# Side-chain changes in a minibinder against a terminase small subunit

## The covered surface

The binder covered a largely helical surface of the terminase small subunit. That surface ran from an acidic region near the end of the chain, across a patch of leucine and methionine, to a stretch bearing exposed arginines. The 93-residue minibinder met it with helices 1 and 3. Every structure and every effect on binding described here was computed, not measured.

Target sequence: MSNKEREIAGLEHRIEAAKGAIAHAEDVRKLLGNKLFRDVILQKFCVEHCARYVQESGDPLLSAENRADALNMAQAAGHLRRWLDLAIRMGESEAGLLPSIQEELDTVRAEPEDDEE

Starting binder: SRRRRRRRLRRILRKQADFVVQQASEELPESASPEVREQFDYFLDEFYDLFDDFIDDAVDNIDDPGFFDDVPRKFFLLFSLFFKFADKLLKFQ

Modelled complex:
Amino acid sequence: MSNKEREIAGLEHRIEAAKGAIAHAEDVRKLLGNKLFRDVILQKFCVEHCARYVQESGDPLLSAENRADALNMAQAAGHLRRWLDLAIRMGESEAGLLPSIQEELDTVRAEPEDDEE
Amino acid sequence: SRRRRRRRLRRILRKQADFVVQQASEELPESASPEVREQFDYFLDEFYDLFDDFIDDAVDNIDDPGFFDDVPRKFFLLFSLFFKFADKLLKFQ
């Protein structure tokens, strides 16, 4: 495989990965717009149950194992919200970059073969 | 040429870092104090240092497909670290 062919394949792969991240972010946006997801996951689990689990994690009437499990449940709420936010931010970053990657691919395709290497 | 491929890769990856920095910068309010602005600039410098190290690694491994199989995970971790710092600065953790 020539250097040009290798670079084209890499750019094509990068474009497909970017499209995948963009599509994933759109799916997350659809979830965030869904009333059941907002009410059951974001409000009930991530806010209301999370607060209860934080209180249980410090409850001296619970066993040490149950307190640790409660803390893990509370932390899961935070990890989920961050994961959703990062998926959207990555999709936005990829969408902003995609035209530049496509332009670069066009440039590489127009270049002569690597006889300078 | 290999030199041209390396230069092109570095340019593309730097543009991605710039998009991430632009997104984070748009969250900083115009009313932010000089102290908050200074701390934000410090975090931007740290982010660019970390991302430059990643770019150097990518350029050094430009012919290794195994390195690039893990790039989406590496980007996720790098972006997660940066946005975590930016969010903490703006909200005072």
């Amino acid at each position: 495989m020539s250097n040009k062919e290798r670079e084209i394949a890499g750019l094509e792969h990068r474009i497909e990965a970017a499209k995948g991240a963009i599509a994933h972010a759109e799916d997350v946006r659809k979830l965030l717009g869904n009333k059941l997801f907002r009410d059951v996951i974001l409000q009930k689990f991530c806010v209301e149950h999370c607060a209860r689990y934080v209180q249980e994690s410090g409850d001296p009437l619970l066993s040490a194992e149950n307190r640790a499990d409660a803390l893990n449940m509370a932390q899961a709420a935070g990890h989920l919200r961050r994961w959703l936010d990062l998926a959207i931010r990555m999709g936005e970053s990829e969408a902003g970059l995609l035209p530049s990657i496509q332009e670069e691919l066009d440039t590489v395709r127009a270049e002569p073969e690597d006889d300078e290497e | 040429s290999r030199r041209r491929r390396r230069r092109r890769l570095r340019r593309i990856l730097r543009k991605q870092a710039d998009f991430v920095v632009q997104q984070a910068s748009e969250e900083l309010p115009e009313s932010a104090s000089p102290e908050v602005r200074e701390q934000f600039d410090y975090f931007l410098d740290e982010f660019y240092d970390l991302f430059d190290d990643f770019i150097d690694d990518a350029v050094d491994n430009i012919d290794d497909p195994g390195f690039f199989d893990d790039v989406p995970r590496k980007f996720f971790l790098l972006f997660s670290l940066f946005f975590k710092f930016a969010d903490k600065l703006l909200k005072f953790q």

In each round, a script made several changes to the incumbent, the best design so far, and the variant was compared with it. All changes were in the binder, and target residues are identified as such.

## Helix 1 and its neighbours on helix 3

Round 1 introduced R2A/E27D/F75N. R2 had grazed target N3, E27 had formed a salt bridge with target R89, and F75 had brushed target R14 and M90. Predicted affinity was essentially unchanged, and the starting design remained the incumbent. D27 kept the bridge, suggesting that a shorter acid could serve, while A2 and N75 stayed marginal.

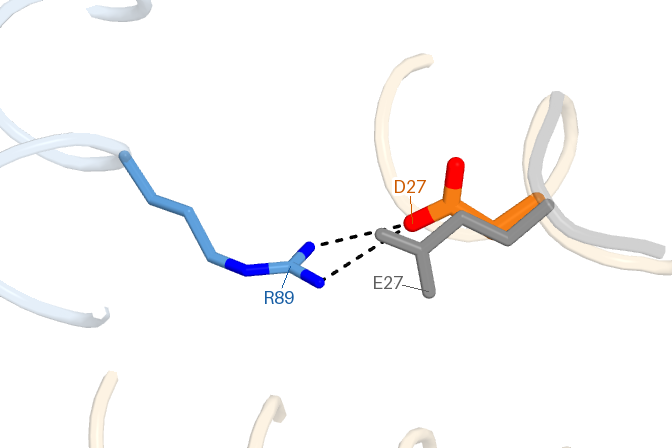
E27D beside target R89, with the old side chain gray, the new one orange and target residues blue. These views use one predicted model apiece and draw its polar contacts as dashes; the description keeps to bonds found in a majority of the models.

In round 2, R5T/E27M/S80L replaced an arginine lying against target N3 and E7, the acid paired with target R89, and a serine just reaching target R82 and L86. The variant underperformed in silico. It could not be placed reliably, so the loss of the arginine's reach or the acid's charge was only a possible cause.

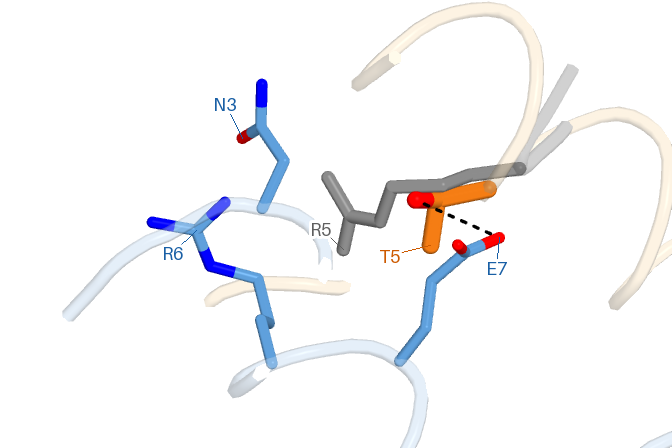
R5T with target N3, R6 and E7.

Round 3 tried R5Y/V20K/P72Y, again replacing the arginine at target N3 and E7. V20 had only skimmed target S93, and P72 target M90. Computed binding went down. The variant's position was uncertain, and its contacts offered no explanation.

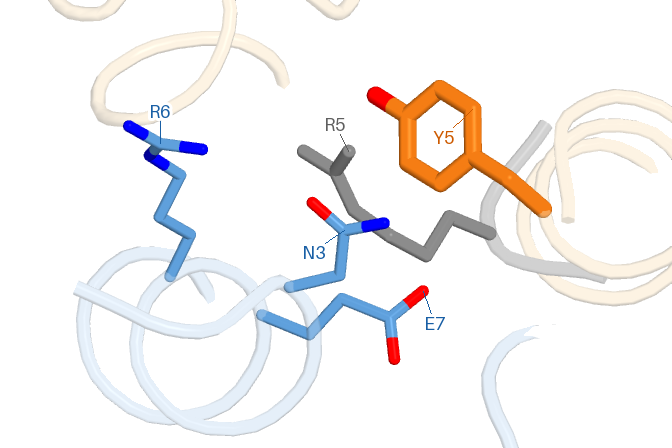
R5Y with target N3, R6 and E7.

S1T/R8A/V20I followed in round 4. The S1 backbone had hydrogen-bonded to target D114, R8 had bridged target E7, E104 and E111, and V20 had lain at the edge of target S93. The variant was about level by the score and was not kept. With no dependable model of the complex, the tie was weak evidence that R8 was dispensable.

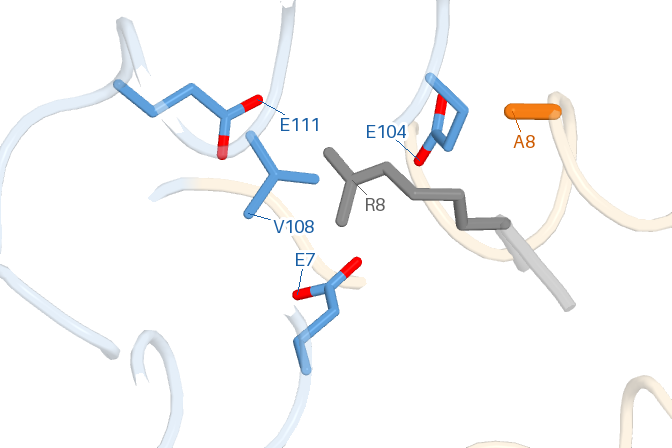
R8A with target E7, E104, V108 and E111.

## The start of helix 3 and the length of helix 1

Round 5 combined F68Y/P72Y/F75E. F68 had made no lasting contact, P72 had skimmed target M90, and F75 had brushed target R14 and M90. Predicted affinity rose sharply, and the variant became the incumbent. The binder shifted, setting Y68 against target R6 and G10 and Y72 against target G10 and R14, while E75 formed a salt bridge with that same R14. Glycine leaves room on a helix surface for flat rings, and an acid complements arginine, which together probably explained the gain. No single change could be credited, and P72Y had also been part of the weaker round 3 variant.

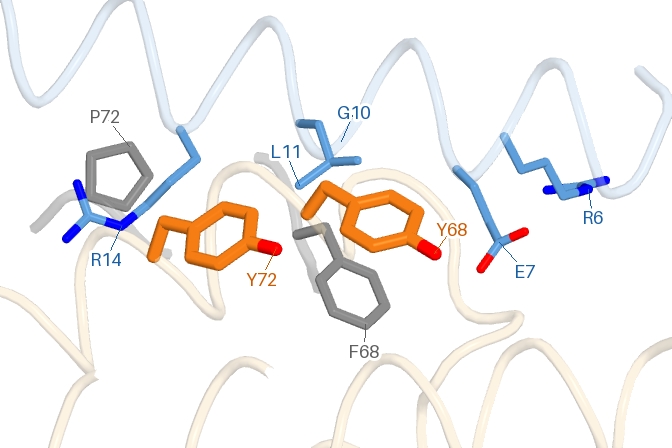
P72Y and F68Y with target R6, G10 and R14, the old binder laid onto the new pose.

Round 6 made R5K/K15L/F19I. R5 had hydrogen-bonded to target N3 and lain along R6 and E7, K15 had hardly reached target S100 and E104, and F19 had covered target G96 and L97. The result was expected to be a weaker binder. L15 and I19 both met target L97, but K5 retained only target E7, and the new tyrosines lost some contacts. Charge alone may not have sufficed at position 5.

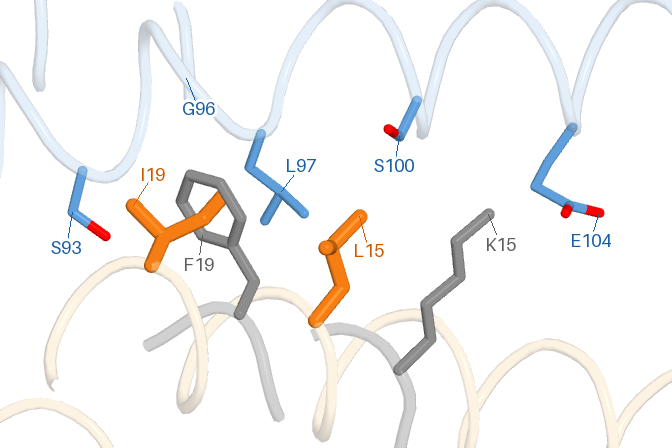
F19I and K15L with target S93, G96, L97, S100 and E104.

In round 7, S1N/R11N/I12K altered the residue bonded to target D114, along with an arginine bridging target E104 and an isoleucine resting against it. Computed binding dropped. N1 and K12 made only glancing contacts, and N11 made none that persisted. R8 regained its bridge to target E104, apparently without making up the loss.

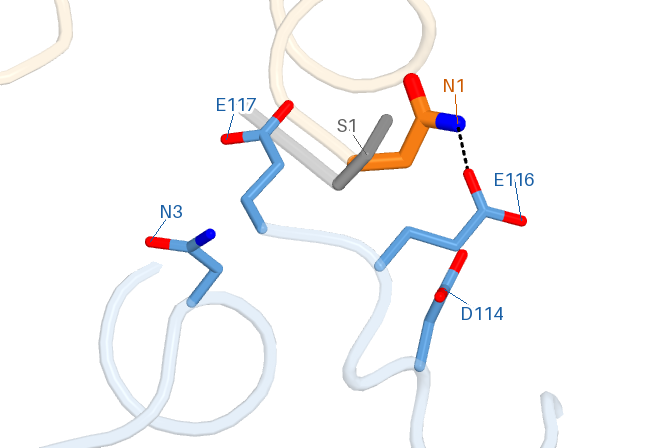
S1N with target N3, D114, E116 and E117.

Round 8 brought Q16L/Y72F/L90H. Q16 had rested on target L97, Y72 had covered target G10 and R14, and L90 had grazed target R89. The variant was far inferior by the score. L16 met target S93 and L97, but neither F72 nor H90 held a contact. The tyrosine hydroxyl may have helped seat the ring on this polar patch, although no hydrogen bond was identified.

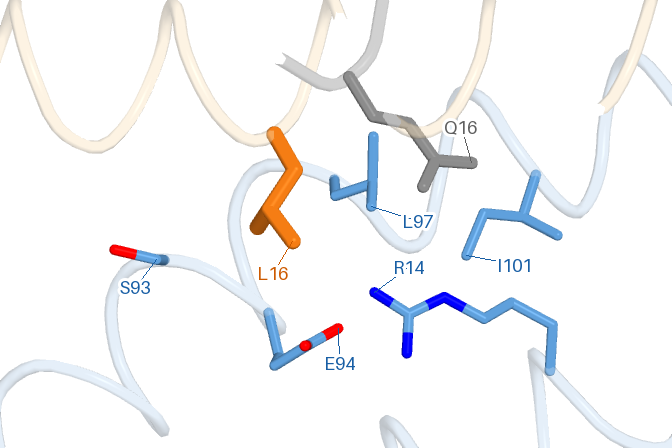
Q16L with target R14, S93, E94, L97 and I101.

## The middle of helix 3 and the binder's arginine-rich tip

Round 9 tested F76K/F79L/S80T. F76 had contacted target A21, M90 and E94, F79 had loosely bordered target M90 and its neighbours, and S80 had lain against target M90. Predicted affinity fell. K76 only brushed that methionine, L79 settled against it, and T80 moved to target L86. Y68 lost target R6 and Y72 lost target G10, so the cost may have come from altered seating of helix 3.

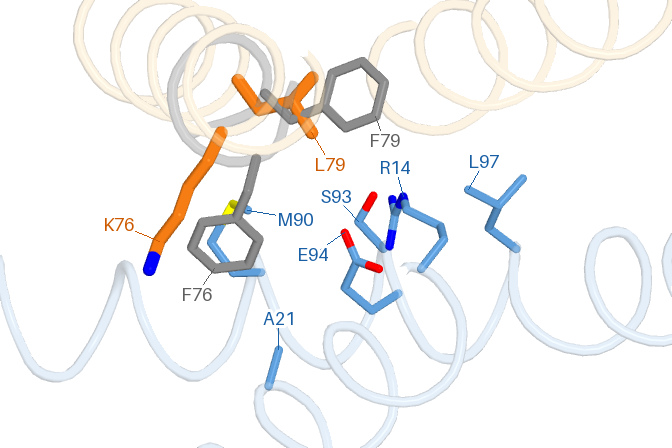
F76K and F79L with target R14, A21, M90, S93, E94 and L97.

R8E/F83M/D87N made up round 10. R8 had bridged target E7 and E111, F83 had covered target R89, M90 and S93, and D87 had paired with target R89. The variant underperformed badly in silico and had no reliable placement. An acid facing target glutamates, together with a lost partner for the arginine, plausibly spoiled the charge match at both ends.

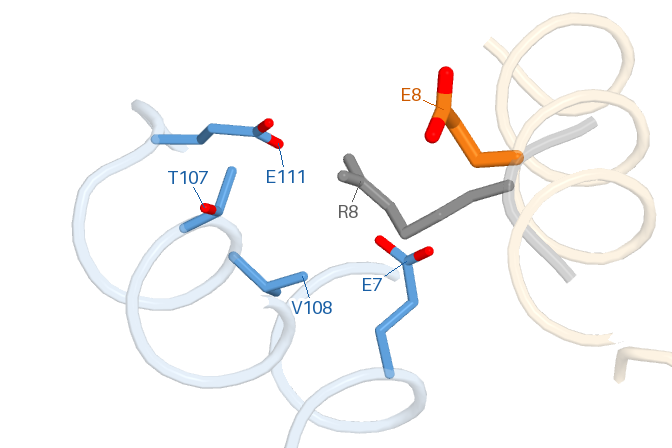
R8E with target E7, T107, V108 and E111, the variant laid onto the earlier design's pose.

Round 11 applied R4A/R5I/Y68I. R4 had bridged target D114, R5 had engaged target N3, R6 and E7, and Y68 had lain over target R6 and G10. Computed binding went down steeply. The arrangement of the complex was uncertain, but these aliphatic side chains could not have supplied the former charges or flat ring.

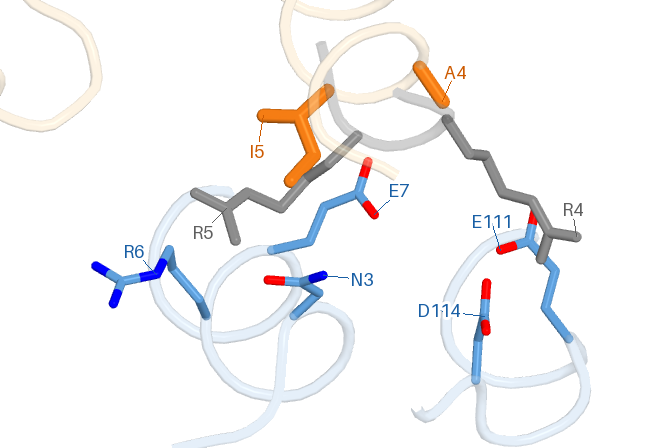
R5I and R4A with target N3, R6, E7, E111 and D114.

## The two ends of the interface

Round 12 introduced Q23V/L81K/K84D. Neither Q23 nor L81 had kept a contact, and K84, which began near target R82, had lately only grazed target L86. This variant was expected to be a stronger binder and became the incumbent. D84 formed a salt bridge with target R82 and rested against L86, while V23 brushed target R89 and K81 stayed clear. The charge reversal was the likeliest cause, though it was not tested alone and binder K88 now approached the same arginine.

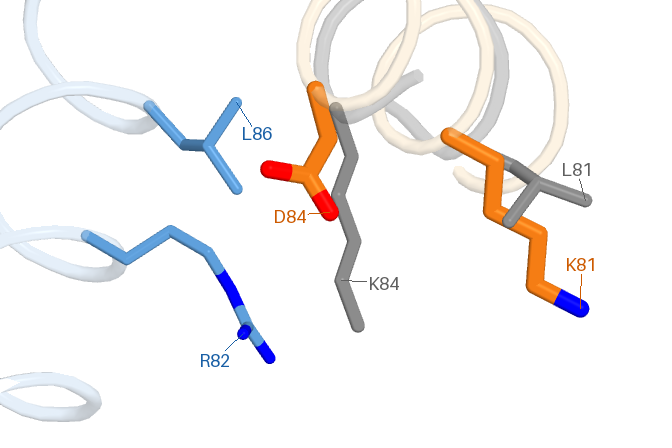
K84D and L81K with target R82 and L86.

In round 13 the changes were R3Y/Y68H/S80F. R3 had been out of contact, Y68 had covered target R6 and G10 while hydrogen-bonding to the R6 backbone, and S80 had met target M90. Predicted affinity fell sharply. Y3 found no partner, H68 only grazed target H13, and F80 lay against target R82 and L86. Y72 also lost target R14, suggesting that the shorter ring at 68 or the bulk at 80 had unsettled helix 3.

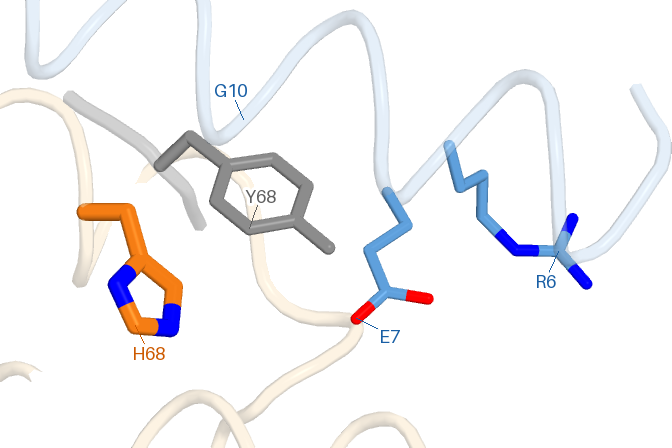
Y68H with target R6, E7 and G10.

Round 14 tried S1Y/R8A/V23E, at the serine bonded to target D114, the arginine bridging target E7 and E111, and the valine near target R89. The design was much inferior by the score, and its docking was unresolved. Because R8A had been tolerated in round 4, the other changes or the shifted pose may have contributed.

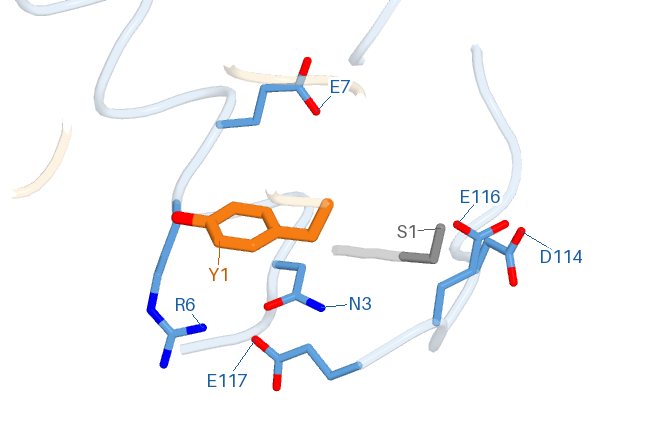
S1Y with target N3, R6, E7, D114, E116 and E117.

R4Y/D69N/F83D came in round 15. R4 had paired with target D114, D69 had hydrogen-bonded to target H13, and F83 had covered target R89, M90 and S93. A far weaker binder was predicted. No trustworthy pose emerged, but trading a ring for an acid beside the target's methionine would probably have been costly.

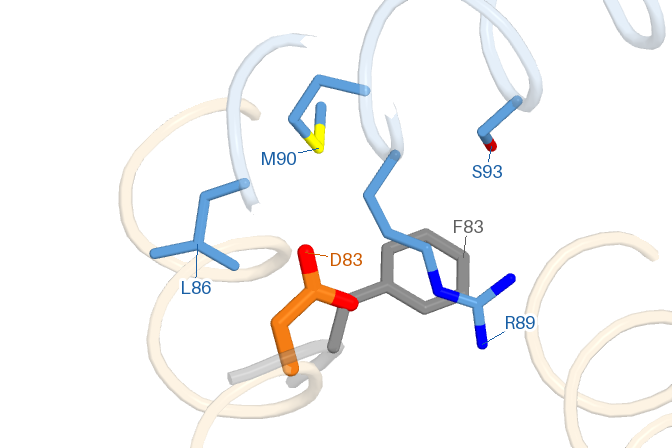
F83D with target L86, R89, M90 and S93, the variant laid onto the earlier design's pose.

## Around the target's methionine

Round 16 made F19Q/E27W/F79W. F19 had spanned target S93, G96 and L97, E27 had bridged target R89, and F79 had rested on target M90. The variant underperformed in silico. Q19 kept only target L97, and W79 still met the methionine. W27 lay against target R89 and hydrogen-bonded to E92, which apparently did not offset the lost salt bridge and reduced coverage.

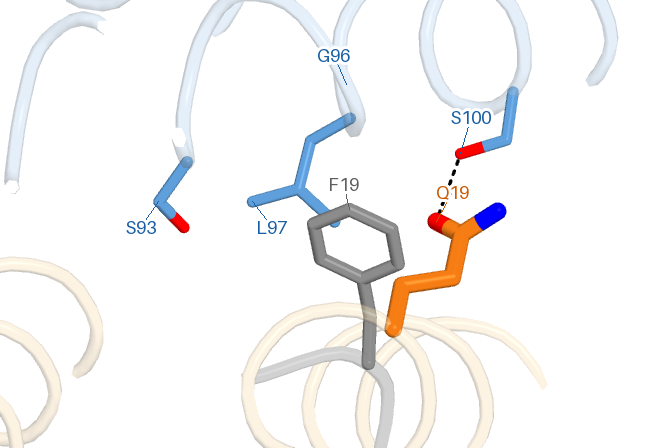
F19Q with target S93, G96, L97 and S100.

Round 17 combined Y68D/E75K/F83L, replacing the ring over target R6 and G10, the acid paired with target R14, and the ring over target R89, M90 and S93. Computed binding went down by a wide margin. The binder shifted, leaving D68 loosely near target H13 and R14 and L83 against target L86 and R89. K75 bridged target E94 instead, but this was probably poor compensation for the original anchors.

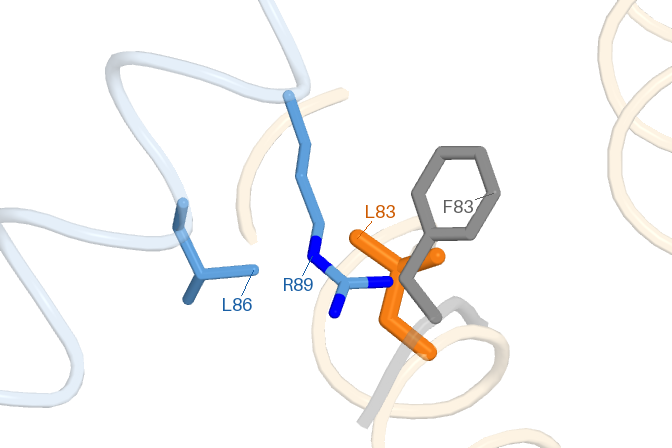
F83L with target L86 and R89, the old binder laid onto the new pose.

Round 18 tested S33T/D45E/F76K. S33 in a loop and D45 in helix 2 had been out of contact, whereas F76 had rested on target A21 and M90. The variant outperformed the incumbent in silico and replaced it. None of the new side chains held a contact, but R8 regained its bridge to target E104 and V23 settled against target R89. Any benefit seemed indirect, and F76K had also appeared in the weaker round 9 variant, so the contacts left the gain largely unexplained.

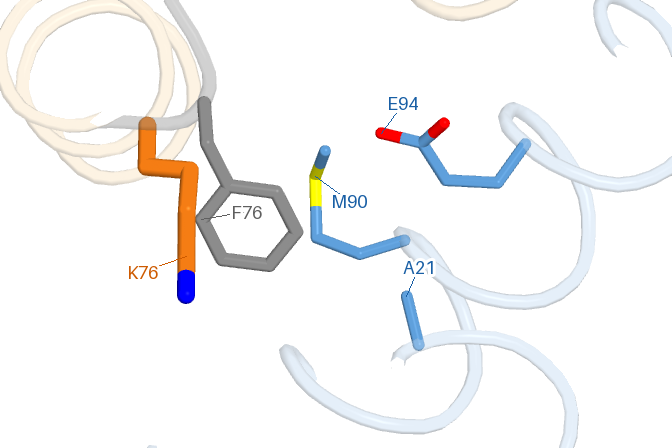
F76K with target A21, M90 and E94.

## What the surface favored

The round 18 design was the best overall, carrying the changes of rounds 5, 12 and 18. Its predicted affinity was far above that of the start, and its interface was modelled with confidence.

Final binder: SRRRRRRRLRRILRKQADFVVQVASEELPESATPEVREQFDYFLEEFYDLFDDFIDDAVDNIDDPGFYDDVYRKEKLLFSKFFDFADKLLKFQ

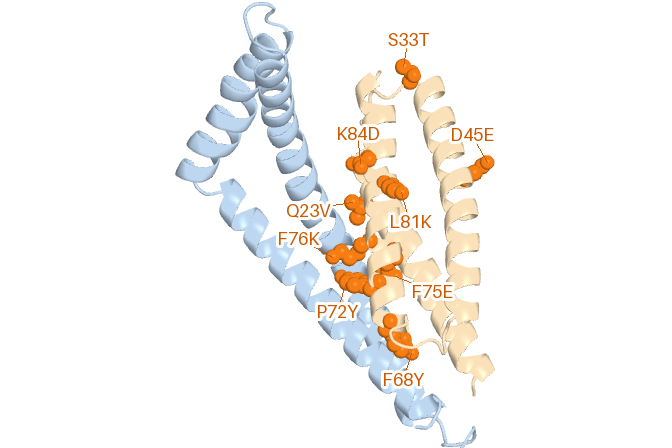
The whole final complex, with the target pale blue, the binder pale orange and side chains that differ from the start as orange spheres.

The predictions favored arginines at binder positions 4, 8 and 11, facing the target's acidic E7, E104, E111 and D114, and another at 5, lying along target N3, R6 and E7. The target's arginines were matched by binder acids: E75 for R14, D84 for R82, and D87 with glutamate or aspartate at 27 for R89. Binder D69 added a hydrogen bond to target H13.

Rings were favored over the flatter patches, with binder Y68 and Y72 along target G10, R14 and A17, and F19 over target G96 and L97. Binder F79 covered target M90, and F83 and V23 lay against target R89. A ring at 76 was not required.

The predictions argued against replacing binder R5, F19, Y68, Y72 or F83, enlarging S80, or placing like charges opposite the target's charged patches. Because changes always came in groups, these preferences remained inferences about individual positions.